Engineer: The target is a STAS domain-containing protein from Desulfonatronovibrio, possibly a single domain of it, with this sequence: MANFEVSSDSTKAVMNLQGNLNVEHASELHRMILETLQKHEVVQIDMSNVESVDLTFLQLVCALYKEAVRGGKRLIFEPIPHRIVKKAEKMGFTEEYTGGYFWKGDVDA

The starting minibinder is: SEREEIERLLERFERATRRYPLDSPEVREILEELAEAVRAAVAEGFDRAALEYLFDRFERLLFPGLLRNQ

In silico complex, binder last:
């Protein structure tokens, strides 16, 4: 099961995601991250303990970036395990292919 | 024809999500086929503009009512 923790002050929240982020959890993750974006100026998604992602989660990331832009909010995915960055690239999920609505592929390099 | 295959899978996805929850076995099977088709298309050098269009369409099916083009 995906797990998450939130720590925040009035302007920034950090959400720690864990486990397998897939279609089973997509609606819950969408709701929770969107609600956090509505309550804070900056939301950082820490993916260091994420085991796997699927197509649905990658598309969710794109959707959340669009919501952040629409709401004038900042969404940051950091850190992201390198294997997840590479999986996203192999599936065409890059900032370039999404029209600017995805994380950058070289976040630690 | 990678585009045509992905478009057919998106149509199947749309029909399935009208009948079944996103986490149903029926939808999961289609999502697995779609993920493989996308990965294969990207490996073959799939056109960027076409991929952006297909991702936008998939997003609208997953999250109806998210941002409308104006």
């Amino acid at each position: 099961m995906a797990n998450f923790e939130v720590s925040s002050d009035s302007t920034k929240a950090v959400m720690n995601l864990q486990g397998n982020l897939n279609v089973e959890h997509a609606s819950e993750l969408h709701r929770m991250i969107l609600e956090t974006l509505q309550k804070h100026e900056v939301v950082q998604i820490d993916m260091s303990n994420v085991e796997s992602v699927d197509l649905t989660f990658l598309q969710l990331v794109c959707a959340l970036y669009k919501e952040a832009v629409r709401g004038g909010k900042r969404l940051i995915f950091e850190p992201i395990p390198h294997r997840i960055v590479k999986k996203a690239e192999k599936m065409g999920f890059t900032e370039e292919y999404t029209g600017g609505y995805f994380w950058k592929g070289d976040v630690d390099a | 024809s990678e585009r045509e295959e992905i478009e057919r899978l998106l149509e199947r996805f749309e029909r399935a999500t009208r009948r079944y929850p996103l986490d149903s076995p029926e939808v999961r099977e289609i999502l697995e086929e779609l993920a493989e088709a996308v990965r294969a298309a990207v490996a073959e050098g799939f056109d960027r503009a076409a991929l952006e269009y297909l991702f936008d369409r998939f997003e609208r099916l997953l999250f109806p009512g998210l941002l409308r083009n104006q």

Analyst: All structures and binding effects here are computed, and none are measured.

Engineer: The first candidate is F63S, in the binder's third helix. How does it fare?

Analyst: It scores far below the starting design. The binder's F63 rests against the target's H30, L60 and A63, whereas with serine the binder cannot be placed reliably. Losing the large ring probably removes an important anchor.

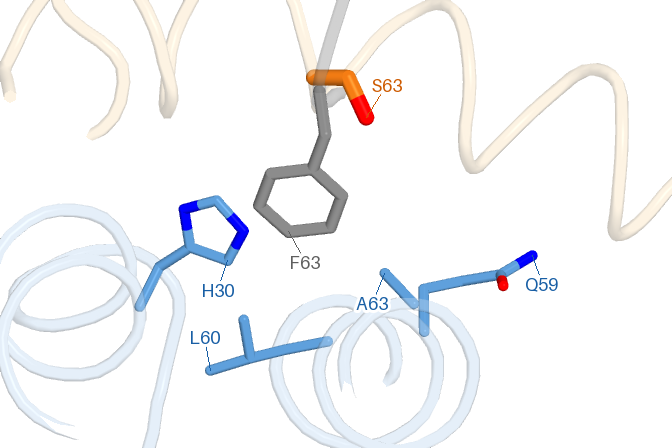
F63S near target H30, L60 and A63, with the old side chain gray, the new one orange and target residues blue. These views use one predicted model apiece and draw its polar contacts as dashes; the text goes by what most predictions agree on, which may be fewer bonds.

Engineer: What about L51M, in the same helix?

Analyst: Predicted affinity is essentially unchanged, so the starting design remains the current lead. Methionine lies against the target's Y97 just as leucine does. Some contacts shift elsewhere, but either flexible, nonpolar side chain seems to suit that ring.

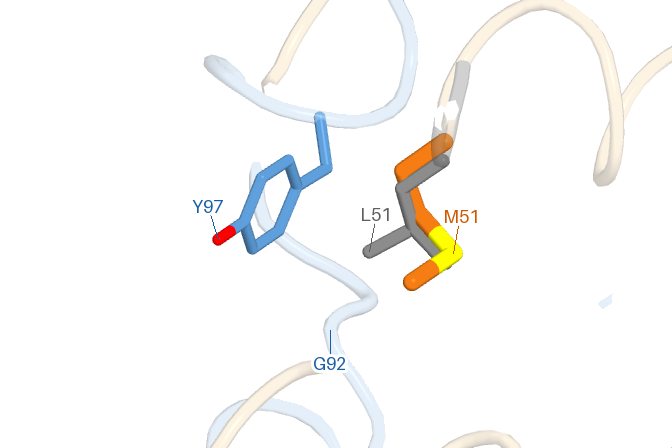
L51M beside target G92 and Y97.

Engineer: And L51I+F55L, both in helix 3?

Analyst: The predicted effect is negative. Isoleucine still meets the target's Y97, but the binder's L55 touches only target F93, where phenylalanine also covers G92. That smaller footprint may be the cost, though this pair cannot separate the two edits.

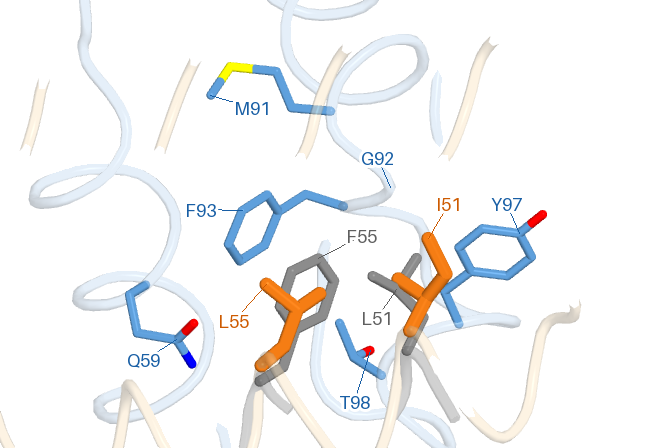
L51I+F55L near target G92, F93 and Y97.

Engineer: Next is F46L+E52I, one edit in a loop and one in helix 3.

Analyst: Predicted affinity rises, and this becomes the current lead. The binder's F46 only grazes target Y97, and leucine there makes no lasting contact. Its E52 skims target Y97, T98 and G99, while isoleucine settles against Y97. The binder's F55 also gains a backbone hydrogen bond with target Q59. A nonpolar side chain plausibly suits the tyrosine ring better than a charged one, but neither edit can be credited alone.

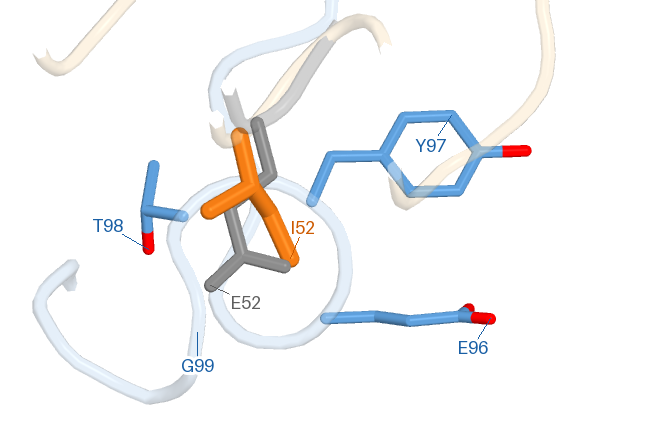
E52I beside target Y97, T98 and G99.

Engineer: What does F63W do?

Analyst: It scores below the current lead. Tryptophan keeps the target's L60 and reaches A26, but gives up H30 and A63. The larger ring apparently sits differently and fits this patch less well.

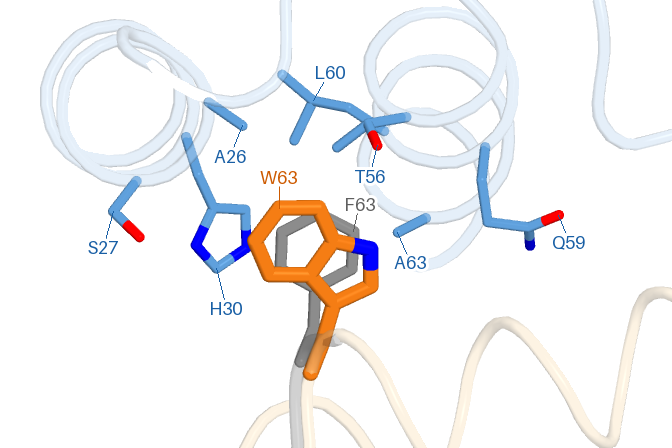
F63W among target A26, H30, L60 and A63.

Engineer: How about A35T+L66K, in helices 2 and 3?

Analyst: The predicted effect is neutral, so neither is kept. Threonine trades alanine's contact with target L55 for one with M91. The binder's K66, like the leucine it replaces, only brushes target E67 and R70, so its charge seems to find no firm partner.

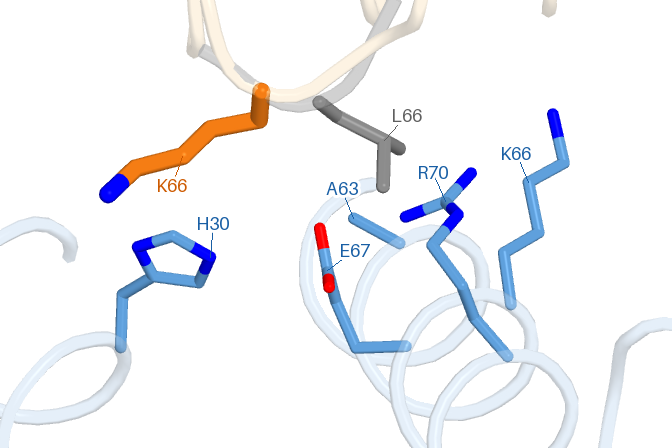
L66K near target A63, E67 and R70.

Engineer: And L62A, in helix 3?

Analyst: Predicted affinity falls. The binder's L62 nestles against target T56 and Q59, and alanine is too short to hold either. Its neighbor F63 also loses target H30 and A63, suggesting that leucine both fills space and helps position that ring.

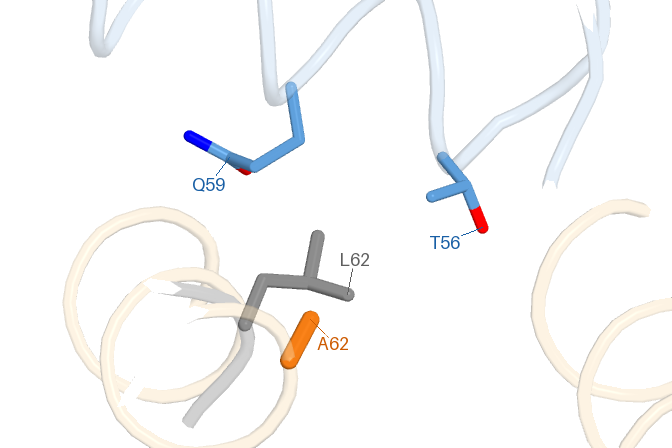
L62A opposite target T56 and Q59.

Engineer: What happens with F63Y?

Analyst: This candidate scores above the current lead and replaces it. Tyrosine stays against the target's H30 and, although the L60 and A63 contacts drop away, forms hydrogen bonds to H30 and E67. The binder's L66 gains a backbone hydrogen bond with target S27. The likely advantage is a ring of similar size whose hydroxyl satisfies the patch's polar rim.

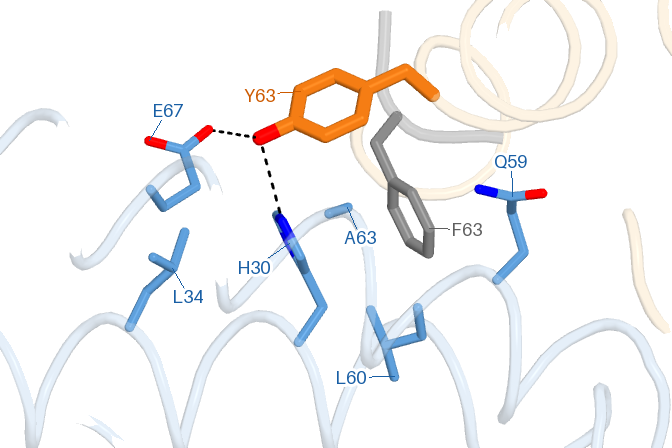
F63Y with target H30, L60, A63 and E67.

Engineer: What about V38L, in helix 2?

Analyst: The predicted effect is positive, and V38L joins the current lead. Valine touches only the target's M91, while the longer leucine spans M91 and L55, probably filling the hydrophobic space between them. The binder's R39 also picks up target M91, and its F55 picks up Y97.

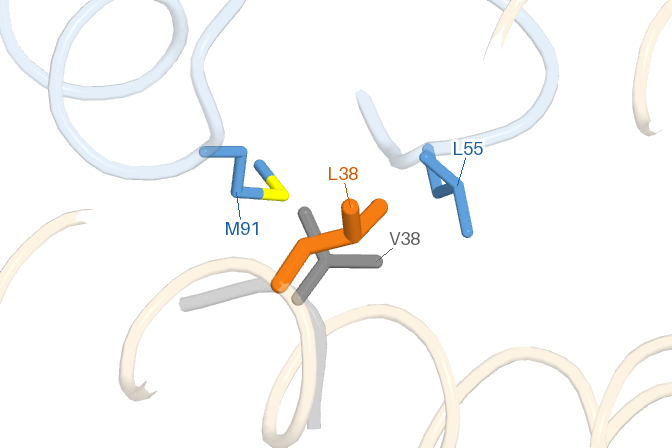
V38L beside target L55 and M91.

Engineer: How does F55L do by itself?

Analyst: It scores below the current lead. The binder's F55 spreads across target G92, F93, Y97 and T98. Leucine retains only F93 of these, and a backbone hydrogen bond with target Q59 does not compensate. The binder's I52 also slips from target T98 and G99 to Y97. This surface seems to favor a broad, flat ring.

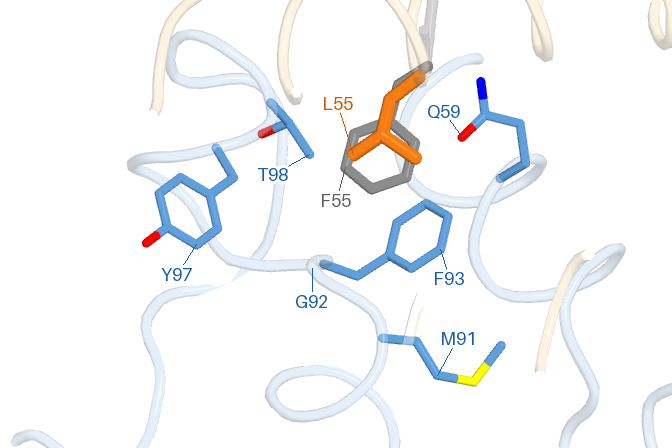
F55L near target Q59, G92, F93, Y97 and T98.

Engineer: And combined with another helix 3 edit, as R48Q+F55L?

Analyst: Predicted affinity drops. Glutamine stays against the target's E96, but loses Y97 and swaps arginine's hydrogen bond to the E96 backbone for one to T94. The binder's L55 keeps target G92, F93 and Y97, adding a backbone hydrogen bond with Y97, but loses T98. Since F55L is unfavorable alone, it could account for the decline.

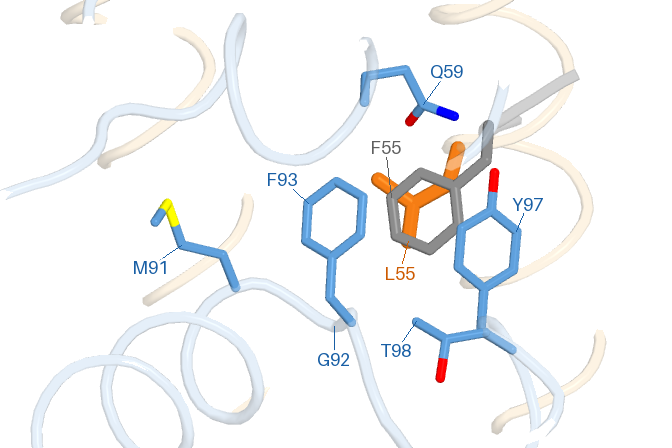
F55L, from R48Q+F55L, near target G92, F93, Y97 and T98.

Engineer: What does L51M do on the current lead?

Analyst: The two score about level, so leucine stays. Both side chains lean on the target's Y97. As in the starting design, the position appears to accept either hydrophobic shape.

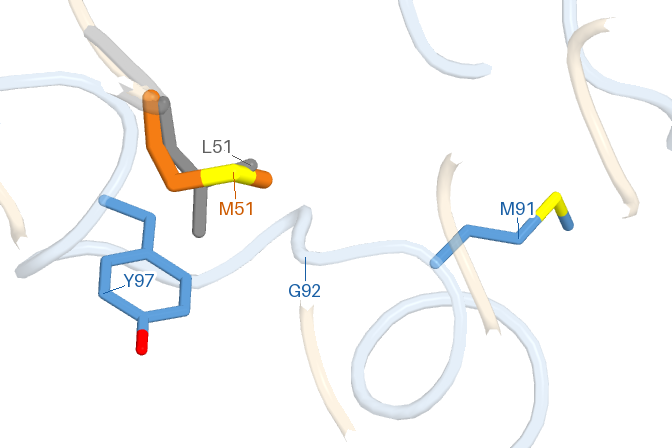
L51M near target M91, G92 and Y97.

Engineer: How about Y63W?

Analyst: The predicted effect is negative. Tryptophan contacts the target's A26, H30 and L60 but lacks tyrosine's hydrogen bonds to H30 and E67. The binder's L66 also loses target A26 and its backbone bond with S27. Having scored below both phenylalanine and tyrosine, tryptophan is probably too bulky to sit as they do.

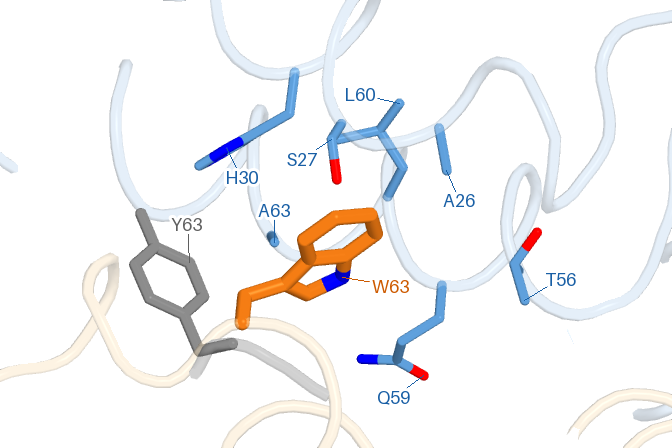
Y63W among target A26, S27, H30 and L60.

Engineer: And N69A, near the binder's C-terminus?

Analyst: Predicted affinity holds steady, and the edit is not adopted. Asparagine and alanine both just graze the target's S27, so the amide seems to contribute little.

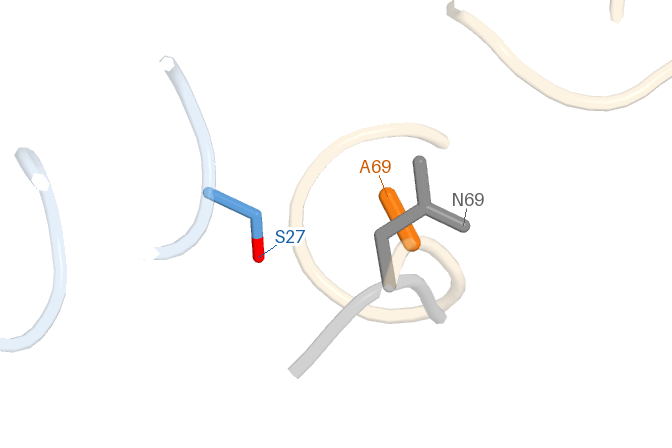
N69A near target S27.

Engineer: What about R48Q alone?

Analyst: It scores on a par with the current lead, which stands. Like arginine, glutamine hydrogen-bonds to the backbone of target E96 and lies against E96 and Y97. The binder's R28 loses its salt bridge with target E24, at no evident cost. Position 48 apparently needs no positive charge, which supports F55L as the liability in R48Q+F55L.

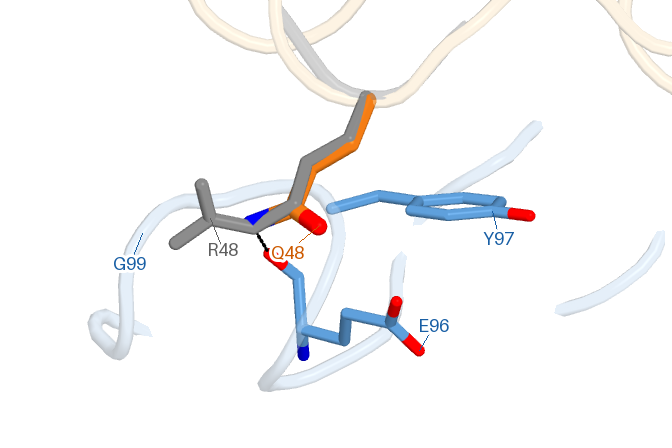
R48Q beside target E96 and Y97.

Engineer: What is the effect of L51D?

Analyst: Predicted affinity falls sharply. Aspartate loses leucine's hold on target Y97, while the binder's A35 comes away from target L55 and its I52 from T98 and G99. A short, charged side chain is probably costly to bury where leucine and methionine fit, and may unsettle the surrounding packing.

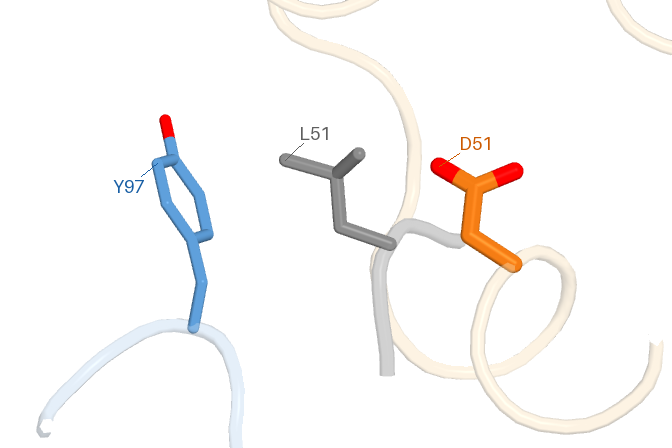
L51D opposite target Y97.

Engineer: And N69S?

Analyst: The predicted effect is negligible, so asparagine remains. Serine has the same marginal contact with the target's S27, consistent with a position at the fringe of the interface.

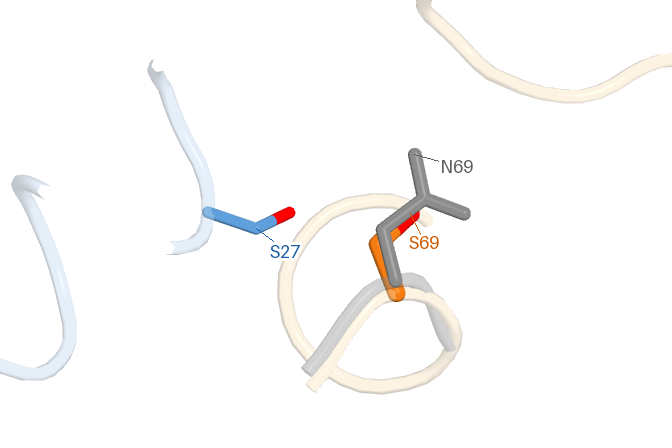
N69S near target S27.

Engineer: How does E2M+F55L fare, with E2M in helix 1?

Analyst: It scores below the current lead. Neither glutamate nor methionine at binder position 2 engages the target. The binder's L55 holds target F93 and Y97 and makes a backbone hydrogen bond with Q59, but loses G92 and T98. This resembles F55L alone, so the missing ring is the likelier cause.

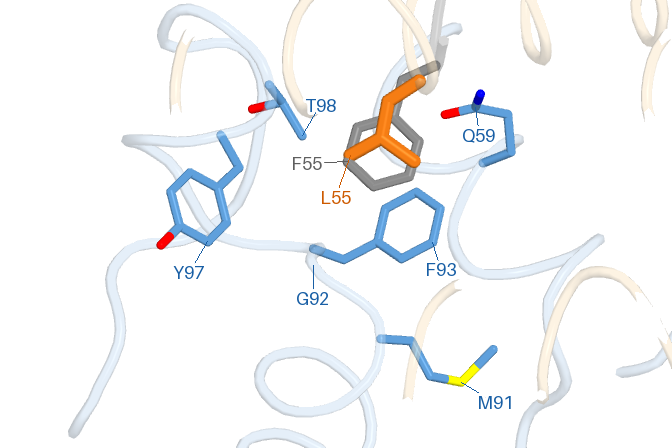
F55L, from E2M+F55L, near target Q59, G92, F93, Y97 and T98.

Engineer: What about E59Q, in the binder's third helix?

Analyst: Predicted affinity is about the same, and the edit is not carried forward. Glutamine preserves glutamate's hydrogen bond to the target's Q59 and its packing against Q59 and A63, but loses target K66, salt bridge included. That charge pair seems dispensable, perhaps because water competes for it.

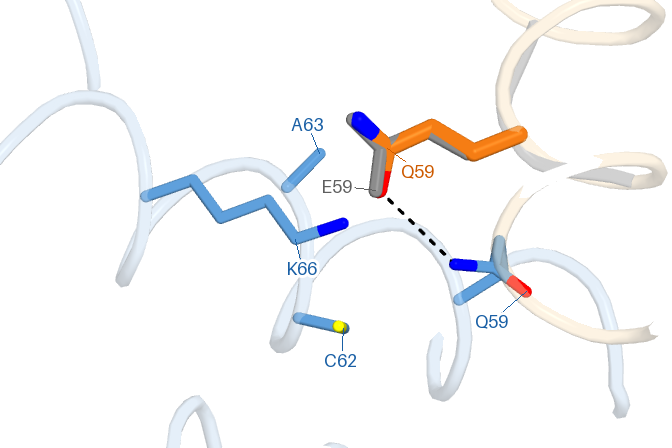
Binder E59Q near target Q59, A63 and K66.

Engineer: Which design comes out best overall?

Analyst: The one carrying V38L+F46L+E52I+F63Y, which scores far above the starting design and has a confidently predicted interface. Its sequence is: SEREEIERLLERFERATRRYPLDSPEVREILEELAEALRAAVAEGLDRAALIYLFDRFERLLYPGLLRNQ

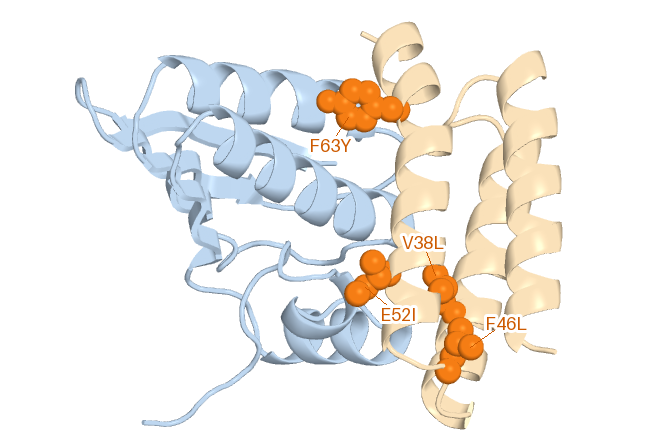
The final complex, with the target pale blue, the binder pale orange and side chains that differ from the start as orange spheres.

Engineer: So what does this target want from a binder?

Analyst: The predictions favor a largely hydrophobic face on helices 2 and 3, with polar groups at its rim. Around the target's G92, F93, Y97 and T98, they favor phenylalanine at binder position 55 and leucine or methionine at 51. Isoleucine at 52 belongs to that cluster too, although its predicted benefit is seen only together with F46L.

They also favor leucine at binder position 38, spanning target L55 and M91, and at 62, against target T56 and Q59. Position 63 does best with tyrosine, whose ring lies on target H30 while its hydroxyl bonds to H30 and E67.

Charge looks less important. Glutamine serves about as well as arginine at binder position 48 or glutamate at 59, and 69 tolerates alanine or serine. By these predictions, the things to avoid are serine at 63 and aspartate at 51 above all, followed by tryptophan at 63, leucine at 55 and alanine at 62.